Antibody Fv variants against the Replication protein A 14 kDa subunit

The target is the Replication protein A 14 kDa subunit from Scleractinia.

Target sequence: MEAPRVNASMLTQYSGKTVCLVGNVTEISSNGAELKLMACDHKVVKVTLDVPLDEKLQGAVEVIGRVENNCSLSGHRIIPYSNDFDLDAYSQAVSLAADFPEIFGSTQLNGFGH

Starting Fv, with heavy (HC) and light (LC) chains each numbered sequentially: VH: QVQLVQSGAEVKKPGSSVKVSCKASGGSFSSYAIHWVRQAPGQGLEWMGIIFPVYDTAYYNQRFKGRVTITADESTSTAYMELSSLRSEDTAVYYCARPRFAKISGGDLEVWGQGTLVTVSS VL: DIVMTQTPLSLSVTPGQPASISCRSSQSMDETYAKLNFHWYLQKPGQSPQLLIYELSNRLSGVPDRFSGSGSGTDFTLKISRVEAEDVGVYYCMQRYKRSFTFGQGTKLEIK

This is the structural model for those sequences.
Amino acid sequence: MEAPRVNASMLTQYSGKTVCLVGNVTEISSNGAELKLMACDHKVVKVTLDVPLDEKLQGAVEVIGRVENNCSLSGHRIIPYSNDFDLDAYSQAVSLAADFPEIFGSTQLNGFGH
Amino acid sequence: QVQLVQSGAEVKKPGSSVKVSCKASGGSFSSYAIHWVRQAPGQGLEWMGIIFPVYDTAYYNQRFKGRVTITADESTSTAYMELSSLRSEDTAVYYCARPRFAKISGGDLEVWGQGTLVTVSS
Amino acid sequence: DIVMTQTPLSLSVTPGQPASISCRSSQSMDETYAKLNFHWYLQKPGQSPQLLIYELSNRLSGVPDRFSGSGSGTDFTLKISRVEAEDVGVYYCMQRYKRSFTFGQGTKLEIK
Repeated sequence: MEAPRVNASMLTQYSGKTVCLVGNVTEISSNGAELKLMACDHKVVKVTLDVPLDEKLQGAVEVIGRVENNCSLSGHRIIPYSNDFDLDAYSQAVSLAADFPEIFGSTQLNGFGH
Repeated sequence: QVQLVQSGAEVKKPGSSVKVSCKASGGSFSSYAIHWVRQAPGQGLEWMGIIFPVYDTAYYNQRFKGRVTITADESTSTAYMELSSLRSEDTAVYYCARPRFAKISGGDLEVWGQGTLVTVSS
Repeated sequence: DIVMTQTPLSLSVTPGQPASISCRSSQSMDETYAKLNFHWYLQKPGQSPQLLIYELSNRLSGVPDRFSGSGSGTDFTLKISRVEAEDVGVYYCMQRYKRSFTFGQGTKLEIK
């Protein structure tokens, strides 16, 4: 089952569920086990990892993770996007899909940024 | 392409230590986690631990806590596994391995070293 | 630590016949997390282990399409639709949970 694509403002609706969030990496902790993302709706989301990333990431990334009660994510997978990824276009696609779920559904955004 | 070449076989006495090396070639060393896995004769695979060279951070299977130290030297592209207080039960082939791609390591270990036989006998 | 329990521990199969290997995890986890962290390995006689199927169902390049992986919850299955002589060896499941990486006990596949 594919995780629904969300922006940061939607996280309160998904507590305990696995979602896909895209944003720019703004901070990485010194041990690599915590990140901060600037989501496409300009909110900062903390992502925690069980183990650090293999390498230091920057730029736009996709995080698949479980939403915690404090609206942080427990990250399951992080996928870096290309340097030319259009985060504003993605934000508009996510907002449109949220407004018209019968037409778009969350799975229609899978592969965006490939 | 990417290869992991391990140090040669060793014969050790009980109570001593062994340090096995794992040299990476054909890629960026700090872009990948390195795992250590062992296999006693006729037995299955046992995960020992992992190092993330970019953060110089290692995690261990609790069964080995206190006896295993995993390190990395980026300047030589080499990871090391040291097992102390050796017992006869530690006789095994020791492998290093790394995942397919740089990511959160899920244990999808595509690249394996050739293995290093460590024999512990009196 | 999680425990990965494989069944059977040994299989003897006539060439051309199907084979099925089961693996059960002792830890319930998120379905997506479980899928992303579950893998199958083959160790042929005298060789290092080799990754066969990653992330539940994805065949590594060069792995024949007669191999398939599936599962849900805590139960996972490797199927070989038609066993060939080159398939002999020991099959291991492996799953990560948090900082714990655990192999199953292995399933030895032999040709009758």

All structures and binding effects here are computed rather than measured, and they may be mistaken.

Trial 1 is HC Ile50Met, in CDR-H2, where the isoleucine makes no consistent contact with the target. Per the model, binding moves upward relative to the starting design. The methionine rests against target Val51, probably because its longer, flexible chain reaches farther. Elsewhere, HC Ser31 gains a hydrogen bond to target Glu55, HC Phe52 leaves target Val51, and HC Lys103 loses some of its hydrogen bonding to target Asp54. This variant becomes the parent sequence, the best so far and the base for the next trial.

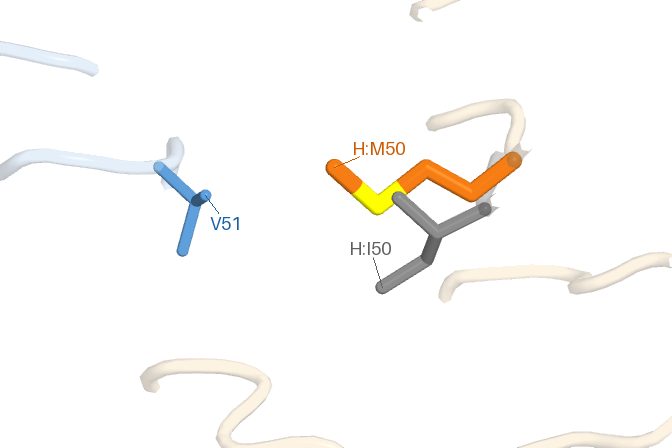
HC Ile50Met beside target Val51, with the old side chain gray, the new one orange and the target blue. The close-ups each come from a single predicted structure, whose polar contacts are dashed; the text goes by what most predictions agree on, which may be fewer bonds.

Trial 2 combines HC Phe52Ser, HC Ala102Ser and LC Thr32Ile. The CDR-H2 phenylalanine lies against target Pro52, Leu53 and Asp54, the CDR-H3 alanine grazes target Asp54 and Glu55, and the CDR-L1 threonine touches target Thr18 and His76. If the binder takes on these replacements, its engagement is predicted to be greatly enhanced. HC Ser52 keeps the contact with target Pro52 and hydrogen-bonds to the backbone of target Leu53. LC Ile32 meets target Ala3 and Thr18, while HC Ser102 only brushes target Asp54. Nearby, HC Tyr55 trades target Pro52 for Ile28 and Leu53, and the HC Ser31 bond disappears. The small serine may let CDR-H2 settle closer, though no replacement can be credited alone. All three enter the parent sequence.

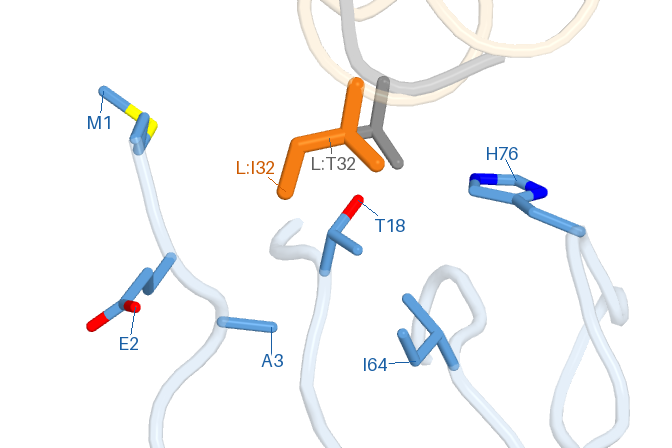
LC Thr32Ile with target Met1, Glu2, Ala3, Thr18, Ile64 and His76.

Trial 3 combines HC Tyr32Lys, LC Asp30His and LC Tyr33Thr. HC Tyr32, in CDR-H1, grazes target Asp54. In CDR-L1, Asp30 hydrogen-bonds to target Thr18, and Tyr33 hydrogen-bonds to target Asp50 while leaning on target His76. In this mutant, predicted binding is sharply diminished. The lysine forms a salt bridge with target Glu55, but the new LC residues only touch target Thr18 and His76, without the former hydrogen bonds. HC Tyr55 also loses its bond to the backbone of target Glu55. These losses plausibly outweigh the new charge pair, and the parent sequence stays.

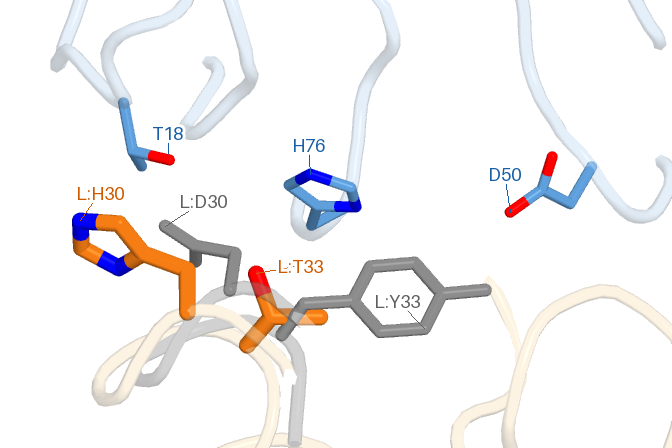
LC Tyr33Thr and LC Asp30His with target Thr18, Asp50 and His76.

Trial 4 pairs LC Leu36Glu with LC Arg96His. The CDR-L1 leucine sits against target His76 and Arg77, and the CDR-L3 arginine forms a salt bridge with target Asp50. The computed result is a regression from the parent sequence, so neither is kept. LC Glu36 hydrogen-bonds to target His76 and pairs with target Arg77, but LC His96 merely touches target Asp50. The bonds from HC Tyr55 and HC Lys103 to the target backbone also vanish. A shorter, mostly neutral histidine is probably a poor substitute for arginine here, although the glutamate may share the cost.

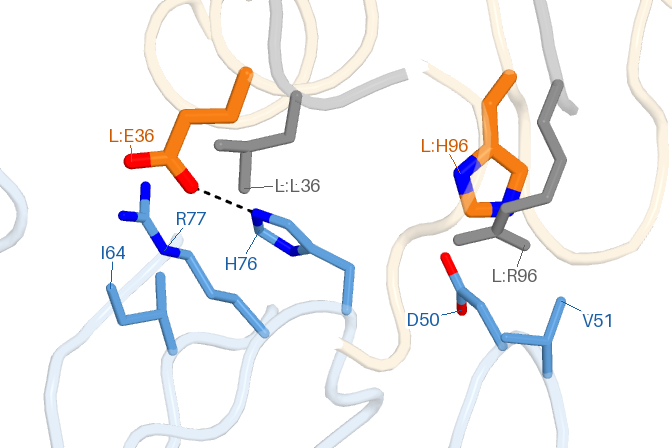
LC Leu36Glu and LC Arg96His with target Asp50, Val51, Ile64, His76 and Arg77.

Trial 5 makes HC Phe101Lys and HC Lys103Val in CDR-H3. The phenylalanine has no lasting target contact. The original lysine bonds backbone to backbone with target Asp54, forms a salt bridge with target Glu55, and lies along target Leu57, Ile78 and Pro80. Modelled binding moves upward relative to the parent sequence. HC Lys101 now supplies the salt bridge, while HC Val103 keeps the backbone bond and the nonpolar neighbours. The pair seems to divide the work, retaining the charge pairing while removing a charge from a hydrophobic patch. Both are carried forward.

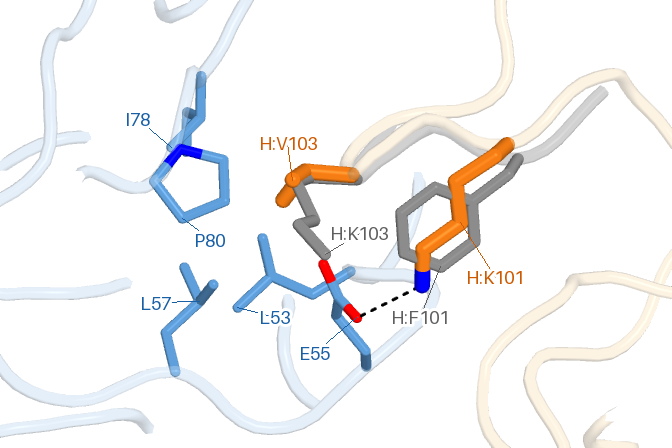
HC Lys103Val and HC Phe101Lys with target Leu53, Glu55, Leu57, Ile78 and Pro80.

Trial 6 is HC Val54Lys, at a CDR-H2 position touching target Glu55 and Lys56. With this replacement, engagement is expected to be preserved. The lysine touches the same residues without forming a salt bridge, and the HC Ala33 backbone gains a hydrogen bond to target Asp54. With both an acid and a base beside it, the added charge may bring no net benefit. The parent sequence keeps valine.

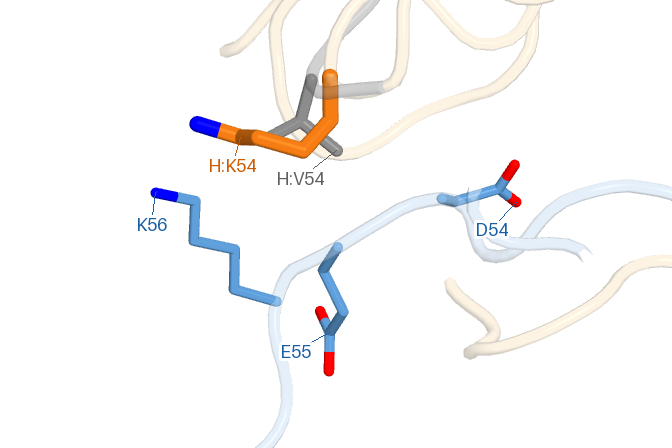
HC Val54Lys with target Asp54, Glu55 and Lys56.

Trial 7, HC Tyr32Phe, removes the hydroxyl from the CDR-H1 ring that skims target Asp54. The mutant's predicted binding is about the same. Phenylalanine makes equally faint contact, suggesting that the hydroxyl contributes little. The replacement is not kept.

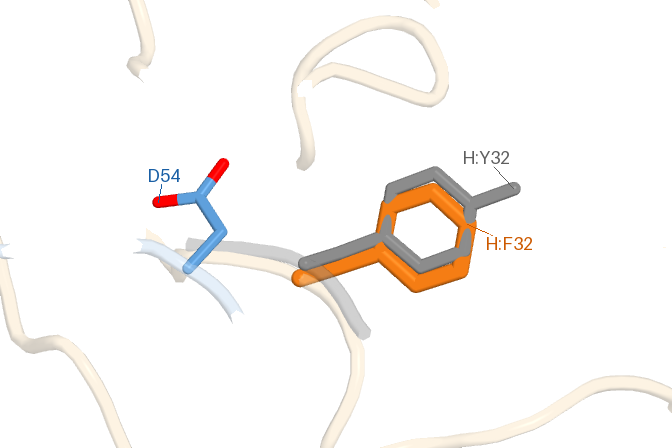
HC Tyr32Phe with target Asp54.

Trial 8, LC Glu55Asp, shortens the CDR-L2 acid that pairs with target Arg77. The model shows essentially no change from the parent sequence, which stays. Aspartate holds the salt bridge, and the LC Leu36 backbone gains a bond to target Arg77 as that leucine leaves target His76. HC Ile104 exchanges target Ile78 for Leu53. Small adjustments apparently accommodate either acid.

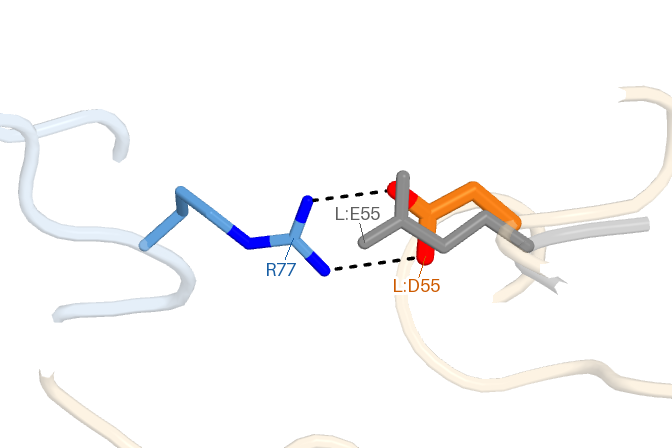
LC Glu55Asp with target Arg77.

Trial 9, HC Tyr32Trp, enlarges the CDR-H1 ring at the edge of target Asp54. Per the model, binding moves neither up nor down. Tryptophan also just brushes that aspartate, so the position is probably too peripheral for ring size to matter. Tyrosine remains.

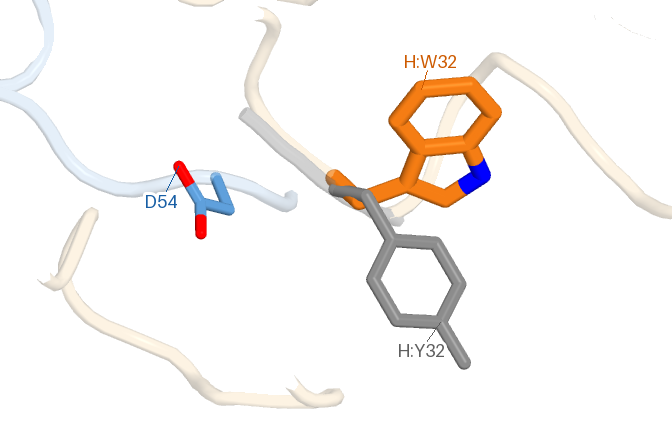
HC Tyr32Trp with target Asp54.

Trial 10 combines HC Tyr55Trp, LC Asp30Asn and LC Leu36Ile. The CDR-H2 tyrosine nestles among target Ile28, Asn31, Gly32, Leu53, Glu55 and Lys56, and hydrogen-bonds to that glutamate's backbone. In CDR-L1, the aspartate bonds to target Thr18 and the leucine touches target His76 and Arg77. If the binder takes on all three, its modelled engagement is preserved. Each new residue repeats its predecessor's contacts, which likely reflects their similar chemistry. LC Ile32 additionally reaches target Glu2, while LC Tyr33 loses its bond to target Asp50, so that bond appears dispensable in this setting. The parent sequence is unchanged.

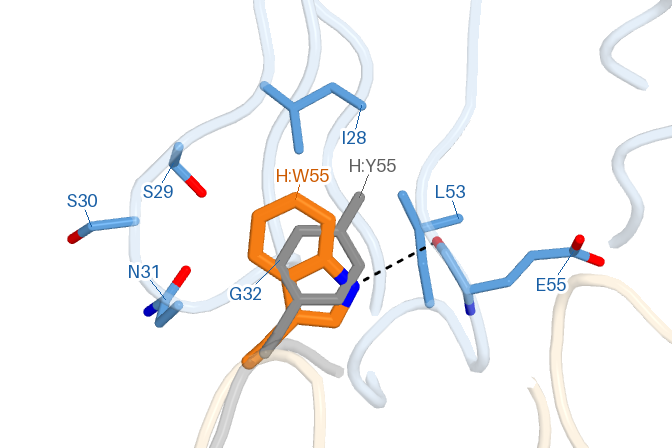
HC Tyr55Trp with target Ile28, Ser29, Ser30, Asn31, Gly32, Leu53 and Glu55.

Trial 11, LC Lys98Glu, reverses the charge of a CDR-L3 residue lying against target Asp50. For this mutant, computed binding is preserved. Glutamate makes the same contact. The lysine has no salt bridge to lose, and perhaps both charged tips face solvent. The parent sequence retains lysine.

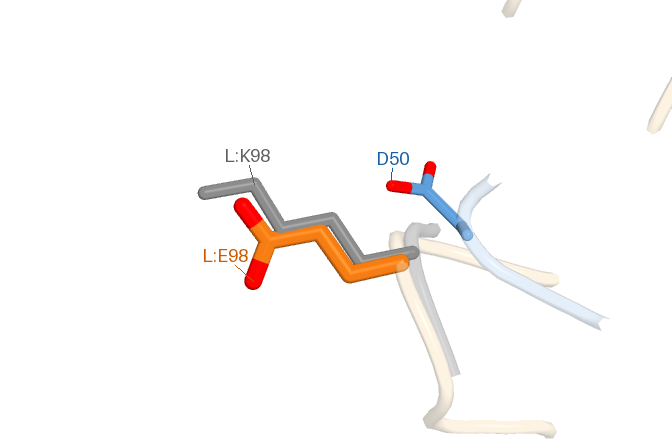
LC Lys98Glu with target Asp50.

Trial 12 pairs HC Met50Ile with HC Val103Leu. The methionine touches target Val51, and the valine meets target Leu57, Ile78 and Pro80 while bonding through its backbone to target Asp54. The prediction is about level with the parent sequence, so neither is adopted. HC Ile50 loses the contact, whereas HC Leu103 keeps the valine's interactions and adds target Glu55. Given trial 1, the leucine may offset the loss, or methionine may matter less in this background; the paired change cannot distinguish these.

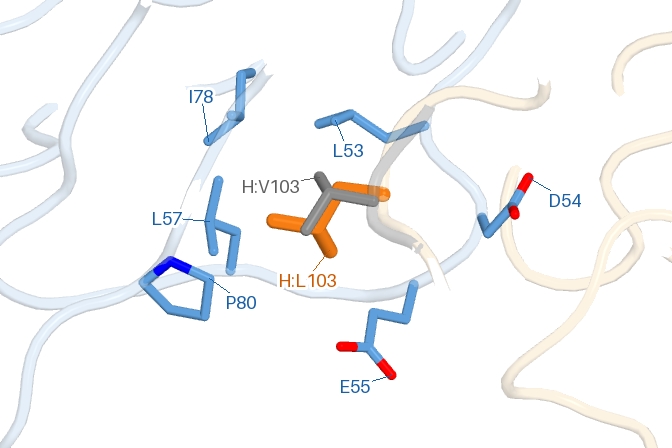
HC Val103Leu with target Leu53, Asp54, Glu55, Leu57, Ile78 and Pro80.

Trial 13 pairs HC Ser102Arg with LC Ile32Leu. The CDR-H3 serine grazes target Asp54, and the CDR-L1 isoleucine rests on target Ala3 and Thr18. Modelled binding moves in neither direction, and the parent sequence stands. The arginine sits near the like charge of target Arg77, the leucine only skims target Thr18 and Ile64, and LC Asp30 loses its bond to target Thr18. These changes look unfavorable, so the contacts do not explain the result.

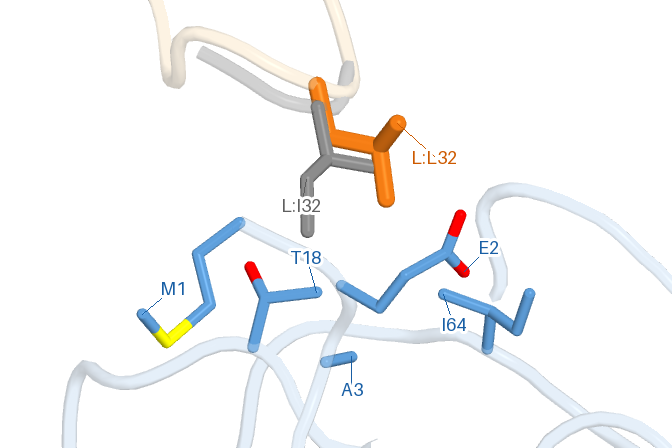
LC Ile32Leu with target Met1, Glu2, Ala3, Thr18 and Ile64.

Trial 14 combines HC Tyr55Lys, LC Ile32Asn and LC Arg96Tyr. The tyrosine spans the target surface from Ile28 and Gly32 to Leu53 and Lys56, the isoleucine touches target Ala3 and Thr18, and the arginine pairs with target Asp50 while touching target Val51. With these replacements, engagement is predicted to be severely impaired. The model cannot place this variant reliably, so its contacts are unknown. Losing aromatic packing, a nonpolar contact and a salt bridge together is a plausible cause, but their shares cannot be separated. None is kept.

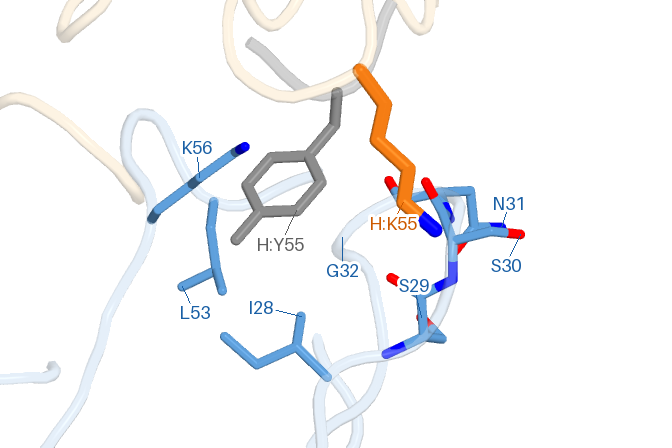
HC Tyr55Lys, laid onto the pose of the parent sequence, with target Ile28, Asn31, Gly32, Leu53 and Lys56.

The best design overall comes from trial 5 and carries HC Ile50Met, Phe52Ser, Phe101Lys, Ala102Ser and Lys103Val, plus LC Thr32Ile. Its interface is modelled with confidence, and it is predicted to bind far better than the start.

Final sequence: VH: QVQLVQSGAEVKKPGSSVKVSCKASGGSFSSYAIHWVRQAPGQGLEWMGMISPVYDTAYYNQRFKGRVTITADESTSTAYMELSSLRSEDTAVYYCARPRKSVISGGDLEVWGQGTLVTVSS VL: DIVMTQTPLSLSVTPGQPASISCRSSQSMDEIYAKLNFHWYLQKPGQSPQLLIYELSNRLSGVPDRFSGSGSGTDFTLKISRVEAEDVGVYYCMQRYKRSFTFGQGTKLEIK

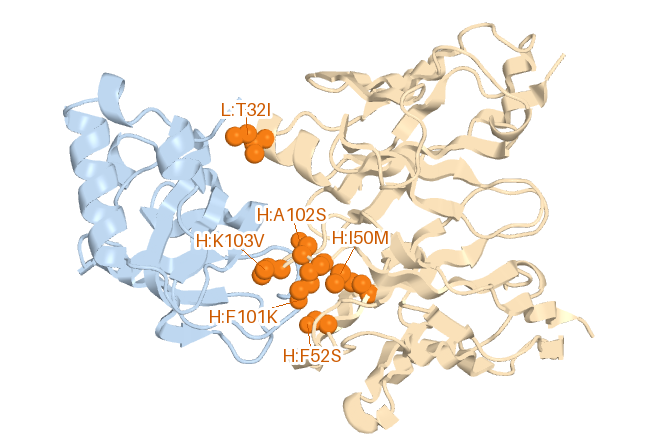
The whole final complex, with the target pale blue, the binder pale orange and side chains that differ from the start as orange spheres.

The predictions favor a binder that grips the target loop from Asp50 to Leu57 by both backbone and side chains. In CDR-H2 that means a large aromatic at HC 55, with a small hydrogen-bonding residue at HC 52 and, less certainly, methionine at HC 50. In CDR-H3, aliphatic residues at HC 103 and 104 cover the patch around target Ile78. The favored charges have direct partners: LC Arg96 with target Asp50, HC Lys101 with target Glu55, and either acid at LC 55 with target Arg77. CDR-L1 does well with a hydrogen-bonding residue at LC 30, tyrosine at LC 33 and branched nonpolar residues at LC 32 and 36. Many of these preferences rest on grouped replacements.

Aromatic swaps at HC 32 and the charge changes tried at HC 54 and LC 98 offer no predicted gain. The predictions argue against combinations that strip the rings from HC 55 or LC 33, remove LC Arg96, or add a salt bridge at the expense of hydrogen bonds to the target backbone.